# Shaping a helical minibinder against a protein-tyrosine-phosphatase

The surface covered by this binder consisted mainly of two neighbouring patches on a protein-tyrosine-phosphatase from Actinomycetaceae. One offered a pair of glutamates, a tyrosine, several prolines and an arginine. The other ran from a tryptophan through two glycines into the start of a helix.

Target sequence: MTESATPAAYPGAGVVRALAERPRILVVCTGNICRSPMGEIVLRQRLREAGIDIAVASAGVSNEESGNPIYPPAQRTLTEHGYDLPDHHRAHRVTSDELENAGLILAMTTGHARAVRRLCRSLSLSLTNIHLWTEFALPEVGIAPEGVFGHGGVLSDDAGRASGRQHSSDFYYSSGEYDVPDPWGGSAREFEATLACVEAGSERLVELLRGNLPAAR

Starting binder, 68 residues: MKLKDPKDNRFFRRSVEAYEKYVGTEEDDEWYRNFLETLDAQVPDEEEKRIIRREMEKVVRELRRLAR

The two are predicted to dock like this:
């Protein structure tokens, strides 16, 4: 007896389907001058090199840096590693349109993810496309099947119960094990560490998409 | 003529706090260069930029002295 092939369940299948429908990735950090533009630039270039036609943008959960360019040490680290900088980055706070149109929202930290969740809830948007960058960058975290807040995600209600009442502010103040390192105000060493995390996540995401998206037309 | 207090500038305050990690290390001079580049990029007013730079020079000198 031969069974017909069914779509295989694989890590990130939900991400692939969401991006097939809405081919836009939004990367989010606090001020949109360090981590999120680094993620945007690296991921956009890696997708382009792979021939994958998905738009990438970045934004902040705060307007504190609005109008500012990418942090100059981040720019230097990117160019030293062969990345092309955009001509005119201006930091901005994430908009409702950006949240509505993204097939994938990548938060640089658990705090950023929670801020995005609050905004999405106020707009009655699904939370299943909110993921952490480290779900891709860190193999031990893994890609949450229904987003970071859904079943199996590191910020789900189930994760809190399994670890014993982790829905308090203590969970919010965790050690940062799920966070992309913040290089602001640091030296080259801090920026290299952030870039390595950004590159690992981009590589895994591109590998996922290249293996599972239909060929571009 | 009114001069703003550098301690009220968010970029200045955060920079002073960050510098304490690098003062006296091999990374001290690189950190200071990065500070100057960021100041130029984020503070368009030339008078404000000059005031912040001068105040940071004082902080750097004092912290380097204490780190020895």
């Amino acid at each position: 007896m031969t069974e017909s092939a069914t779509p295989a369940a694989y890590p990130g299948a939900g991400v692939v389907r969401a991006l097939a429908e809405r081919p836009r990735i939004l990367v989010v950090c606090t001020g949109n001058i360090c981590r999120s533009p680094m993620g945007e630039i690296v991921l956009r270039q890696r997708l382009r090199e792979a021939g994958i036609d998905i738009a990438v943008a970045s934004a902040g959960v705060s307007n504190e840096e609005s109008g500012n360019p990418i942090y100059p040490p981040a720019q230097r680290t990117l160019t030293e590693h062969g990345y092309d900088l955009p001509d005119h980055h201006r930091a901005h706070r994430v908009t409702s349109d950006e949240l509505e149109n993204a097939g994938l929202i990548l938060a640089m930290t658990t705090g950023h993810a929670r801020a995005v969740r609050r905004l999405c809830r106020s707009l009655s948007l699904s939370l299943t496309n909110i993921h952490l960058w480290t779900e891709f960058a860190l193999p031990e975290v893994g890609i949450a099947p229904e987003g970071v807040f859904g079943h199996g995600g590191v910020l789900s209600d189930d994760a809190g119960r399994a670890s014993g009442r982790q829905h308090s502010s203590d969970f919010y103040y965790s050690s940062g094990e799920y966070d992309v390192p913040d290089p602001w105000g640091g030296s080259a060493r801090e920026f290299e560490a952030t870039l390595a995390c950004v590159e690992a996540g981009s590589e895994r995401l591109v590998e996922l998409l290249r293996g599972n998206l239909p060929a571009a037309r | 003529m009114k001069l703003k207090d550098p301690k009220d500038n968010r970029f200045f305050r955060r920079s002073v706090e960050a510098y304490e990690k690098y003062v006296g290390t091999e990374e001290d001079d690189e950190w200071y260069r990065n500070f100057l580049e960021t100041l130029d990029a984020q503070v368009p007013d030339e008078e404000e930029k000059r005031i912040i730079r001068r105040e940071m020079e004082k902080v750097v000198r004092e912290l380097r002295r204490l780190a020895r």

Every structure and binding effect described here was predicted by computation, and none was measured.

At the start, binder helix 1 laid F11 and R14 against target W184, while its R10 formed a salt bridge with target E65. Helix 2 stretched from target S187 and R189 across to target Y71, P72 and N68. Each variant was compared with its parent, the best design up to that point. Target residues are marked as such below, and all others belong to the binder.

## Polar contacts across the two patches

Swapped into the starting design, R14A and E27W severely impaired predicted binding. R14 had rested against target W184, and E27 had made a hydrogen bond to target S187 and a salt bridge to target R189. Alanine lacks the reach for the first role and tryptophan the charge for the second, but the variant could not be placed reliably on the target, and either edit may have been responsible.

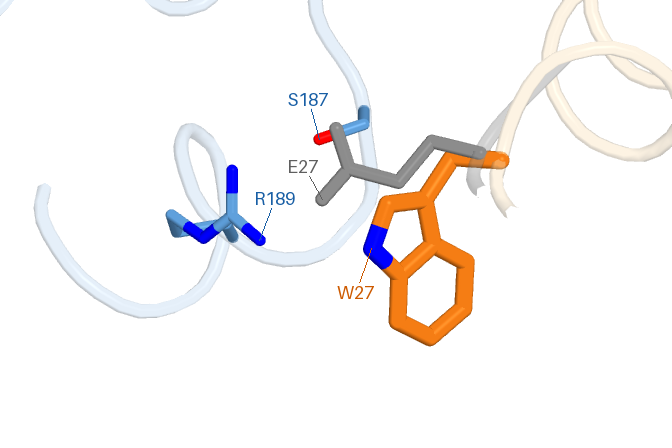
E27W near target S187 and R189, with the variant laid onto the parent's pose, the old side chain in gray, the new one in orange and target residues in blue. These views use one predicted model apiece and draw its polar contacts as dashes; the text counts only contacts that most of the models share.

When R10K and N34E were introduced, the computed verdict was impairment. The salt bridge from position 10 moved from target E65 to E64. Position 34 stayed against target P73 and exchanged its hydrogen bond with target R76 for a salt bridge. A41 and Q42 gained contacts, but E30 lost its hydrogen bond to the backbone of target A188. That loss may have outweighed the gains, and the starting design remained the parent.

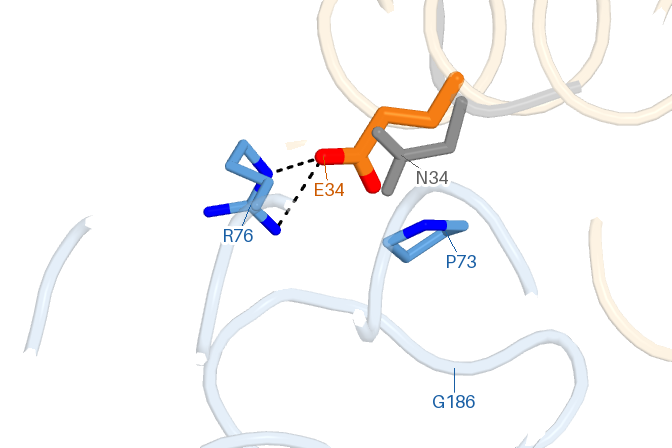
N34E beside target P73, R76 and G186.

After Y22K and E27D, the binder was predicted to hold the target more tightly than its parent did. Y22 had hydrogen-bonded to target E190 and the backbone of target S187. K22 instead formed a salt bridge with target E190, although it came near the like charge of target R189. The shorter D27 kept its bridge to that arginine but gave up the hydrogen bond to target S187. E30 also settled against this serine, while W31 lost a hydrogen bond to target G185. Better charge pairing was a plausible explanation, though neither edit was isolated. Both were carried forward.

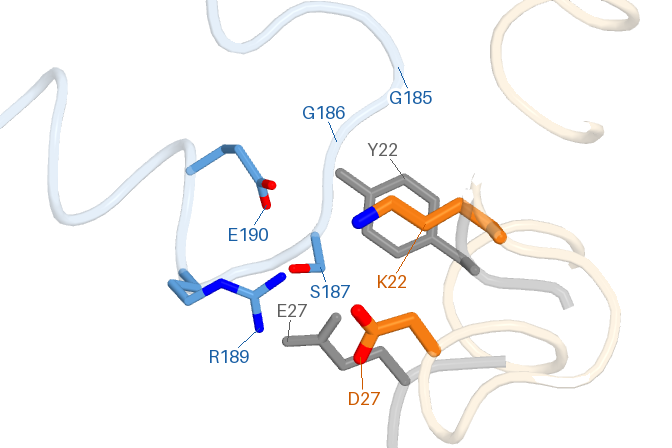
Y22K and E27D among target G185, G186, S187, R189 and E190.

For modelled binding, the pair R14F and K22R was highly detrimental. No dependable arrangement of the complex emerged. Arginine preserved the positive charge beside target E190, whereas phenylalanine replaced a flexible cation with a neutral ring beside target W184. R14F was thus the larger chemical change, but its separate effect remained unknown.

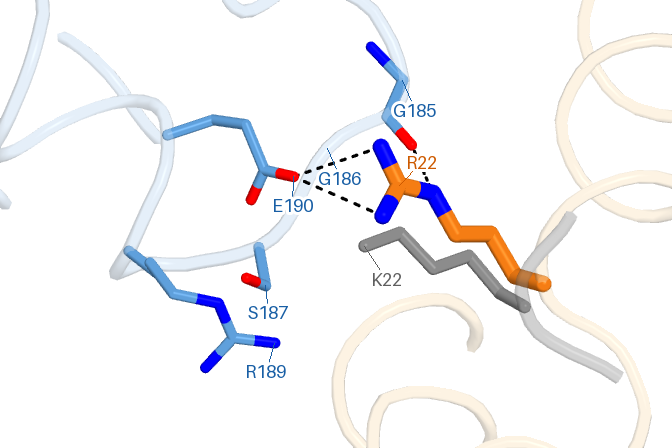
K22R near target G186, R189 and E190.

## Packing around the target's tryptophan and prolines

Placed in the parent, S15L, W31F and T38S sharply weakened predicted binding. S15 and W31 had only grazed target W184 and G185, respectively, while T38 had sat against target Y71 and P72. The edits added bulk at one site and removed it at two, but without a trustworthy structure the damage could not be traced.

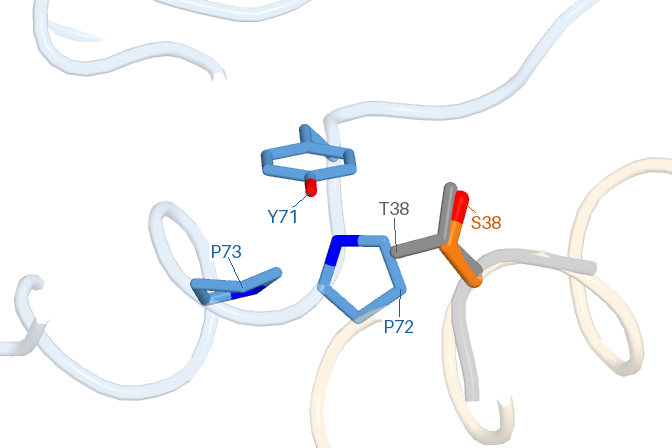
T38S next to target Y71, P72 and P73.

With F11Y, R14L and E30T, the predicted verdict was severe impairment, and the binder found no well-defined position. Both side chains lying against target W184 had changed, as had the glutamate that hydrogen-bonded to the backbone of target A188. Disturbing both ends of this patch at once may have left too little to anchor the binder.

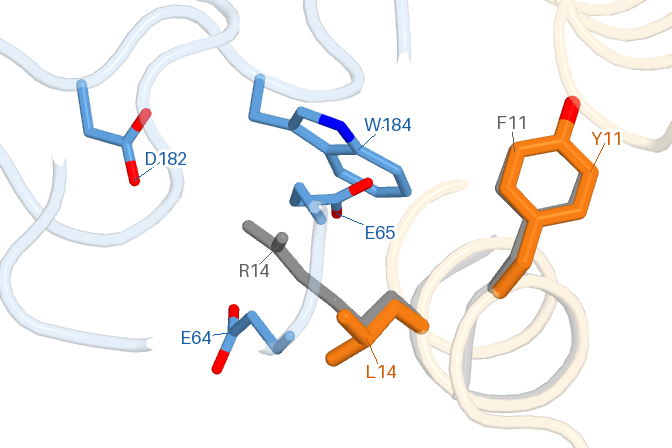
R14L and F11Y, laid onto the parent's pose, with target E64, E65, D182 and W184.

After E37W alone, the modelled binder held on far more loosely than the parent. E37 had touched target P72 and formed a salt bridge with target R76. Tryptophan spread over target P72, P73 and R76, and W31 and A41 gained contacts too, yet the salt bridge was gone. This suggested that complementary charge was worth more here than a broader contact, although the bulky ring may have carried its own cost.

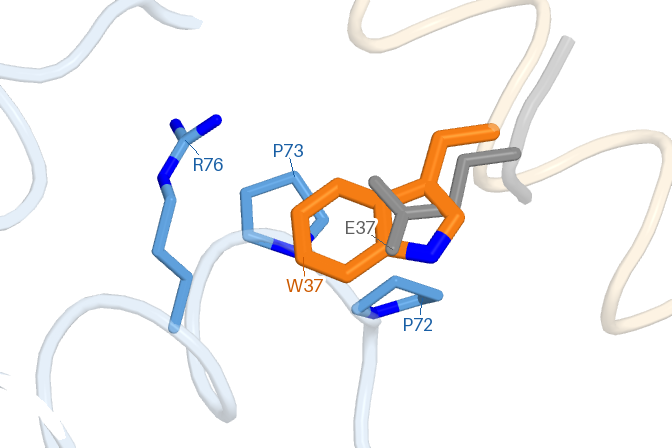
E37W against target P72, P73 and R76.

For predicted binding, the combination of A18Q, E30F and E37F was very harmful. It put a longer side chain opposite target G185 and removed the carboxylates that had engaged target A188 and R76. Phenylalanine can replace neither polar interaction, which offered a likely reason, but the complex was too uncertain to reveal any new contacts.

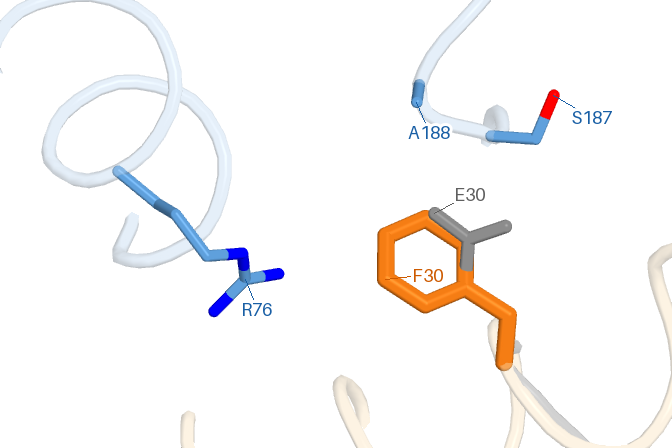
E30F, superimposed on the parent's pose, near target R76, S187 and A188.

## The surface around target Y71

Swapped into the parent, R14K, D28E and Q42F boosted predicted binding. Q42 had leaned only on target N68, whereas F42 reached target I33, N68, P69 and Y71, a partly nonpolar cluster suited to an aromatic ring. K14 preserved the contact with target W184, and position 28 had no consistent partner on the target before or after. Elsewhere, W31 closed against target G185 and K22 lost its bridge to target E190. The contacts pointed toward the new ring, but no variant separated the edits. All three passed into the new parent.

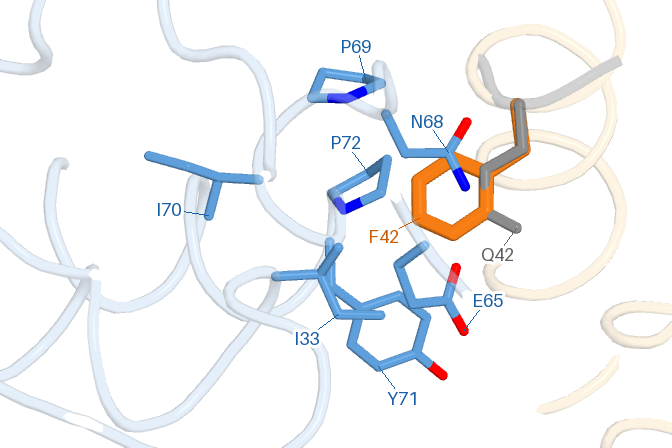
Q42F with target I33, N68, P69, Y71 and their neighbours.

When T38S was introduced by itself, the computed verdict was impairment. Threonine had contacted both target Y71 and P72, but serine retained only the tyrosine. The two side chains differ by one methyl group, so that small piece of nonpolar surface probably helped fill the space beside the proline.

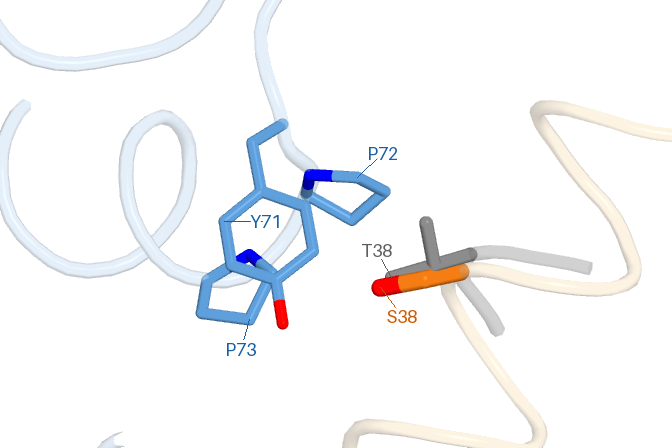
T38S facing target Y71, P72 and P73.

## The target's glycine loop and the flanking charges

After E30G, the binder was expected to grip the target more loosely than the parent. Glycine lost both the contact with target S187 and the hydrogen bond to the backbone of target A188, and renewed interactions at K22 and W31 did not compensate. A carboxylate suits the exposed backbone amides at the start of a helix, which may explain the value of E30. Glycine may also have destabilized the binder's own helix.

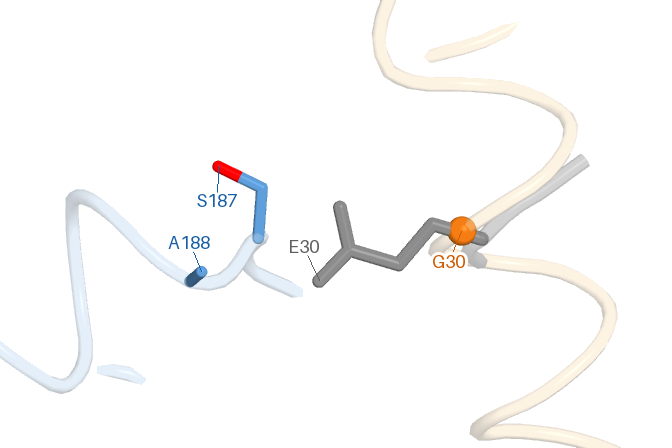
E30G beside target S187 and A188.

For computed binding, D27Q was detrimental. Glutamine still lay against target S187 but could not form aspartate's salt bridge with target R189. The lost charge, the longer side chain or both could have accounted for the decline.

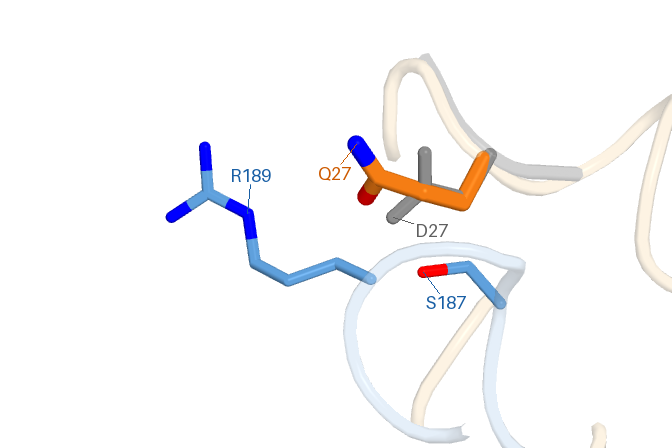
D27Q opposite target S187 and R189.

Built into the parent, K14E, E37Q and F42D greatly reduced predicted binding and left no credible bound arrangement. The edits reversed a charge beside target W184, neutralized the partner of target R76 and replaced the ring against target Y71 with a small acid. Each was a plausible liability, and their shares could not be separated.

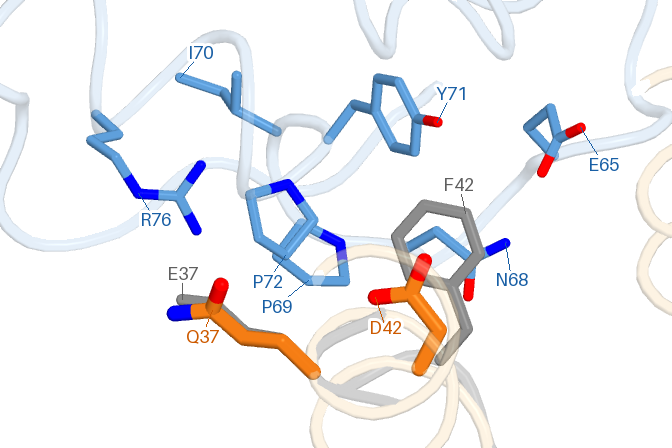
F42D and E37Q, laid onto the parent's pose, near target N68, P69, Y71, P72 and R76.

With K22E, the modelled verdict was impairment. In this parent K22 only brushed target G185, G186, S187 and E190, and glutamate brushed just the two glycines. These faint contacts explained little, although an acid near target E190 may have been electrostatically unfavorable.

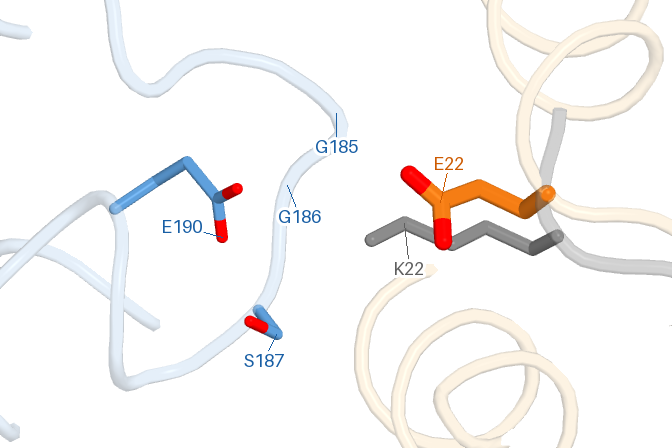
K22E near target G185, G186, S187 and E190.

After A18S, the binder was predicted to hold on more tightly than the parent. Alanine and serine both made only glancing contact with target G185, so the contacts did not explain the gain. A small hydroxyl group might suit the exposed backbone of a glycine loop, but no new hydrogen bond to the target appeared. S18 was carried forward.

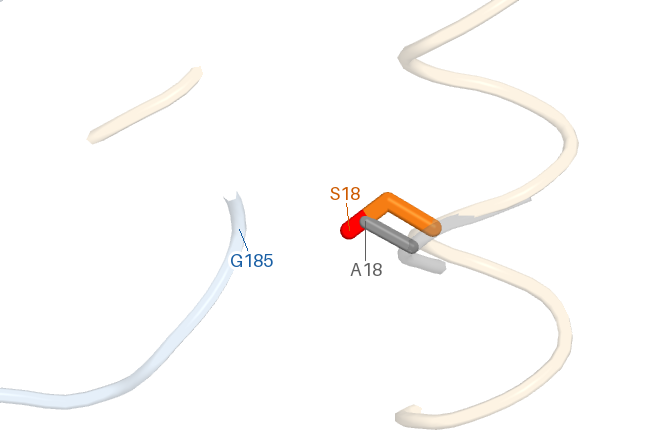
A18S next to target G185.

## Helix 3 and the edges of the interface

For predicted binding, A67R was essentially neutral. This position lay on binder helix 3, where neither alanine nor arginine made lasting contact with the target, so the added charge presumably had little to act on. The edit was not kept.

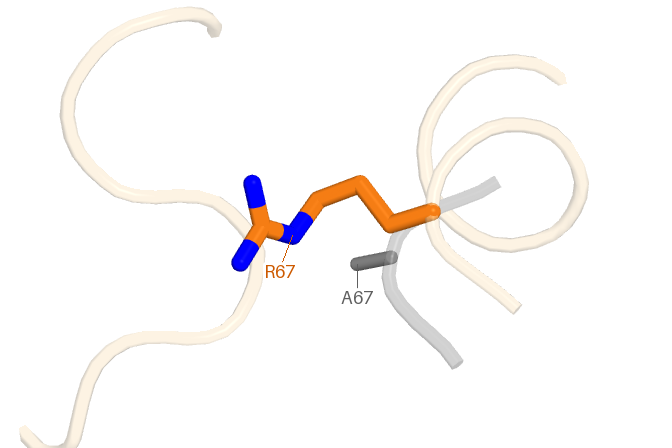
A67R, with no target residue close enough to be drawn.

Swapped into the parent, R10L and D27N left computed binding about the same. L10 still touched target E64 but lacked arginine's salt bridge to it, and N27 lost the bridge to target R189 and merely skimmed target S187. Neither bridge therefore seemed indispensable, although one edit could have offset the other. The result also suggested that length, and not only charge, had mattered in D27Q. The parent was retained.

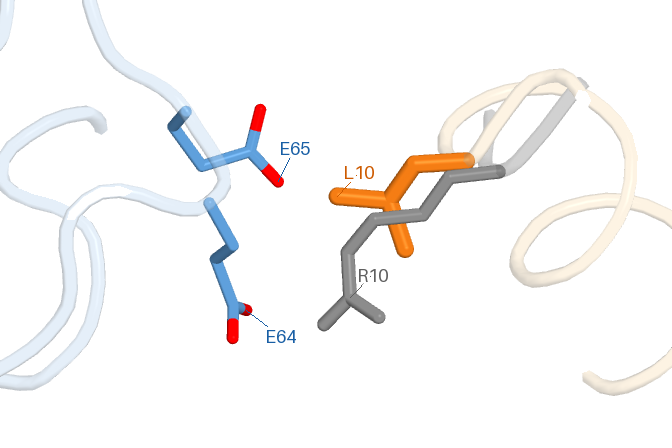
R10L beside target E64 and E65.

## What the target wants from a binder

The best design combined R14K, A18S, Y22K, E27D, D28E and Q42F. Its predicted binding was far better than that of the starting design, and its interface was modelled with confidence.

Final sequence: MKLKDPKDNRFFRKSVESYEKKVGTEDEDEWYRNFLETLDAFVPDEEEKRIIRREMEKVVRELRRLAR

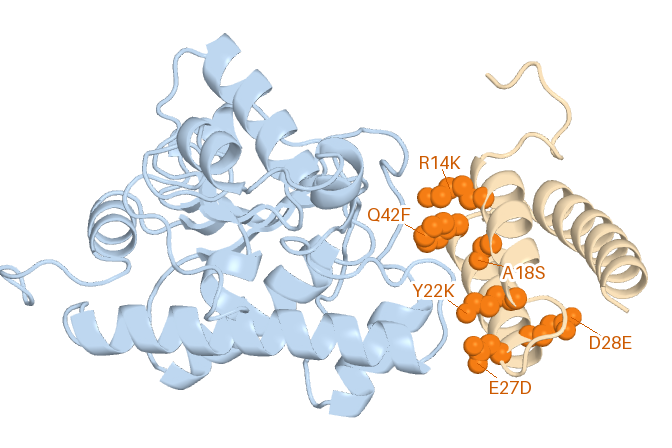
The whole final complex, with the target in pale blue, the binder in pale orange and the side chains that differ from the start as orange spheres.

Along helix 2, the predictions favored nonpolar packing beside well-placed polar groups. F42 covered target I33, N68, P69 and Y71, and T38 fitted against target Y71 and P72 better than serine did. N34 and E37 engaged target R76, E30 met the backbone of target A188, and W31 rested on target G185. Position 27 favored aspartate over glutamine near target R189, although the similarly short asparagine was tolerated alongside R10L.

Along helix 1, they favored F11 and a long, positive side chain at position 14 against target W184. In the final model, K14 also bridged to target E65. Every variant lacking that positive charge lost its defined position on the target, though each carried other edits as well. Serine was preferred to alanine at position 18, and lysine to glutamate at position 22.

The predictions argued most directly against stripping the side chain from E30, trimming T38, placing an acid at position 22, or trading the salt bridge of E37 for a large aromatic ring, even one that touched more of the target.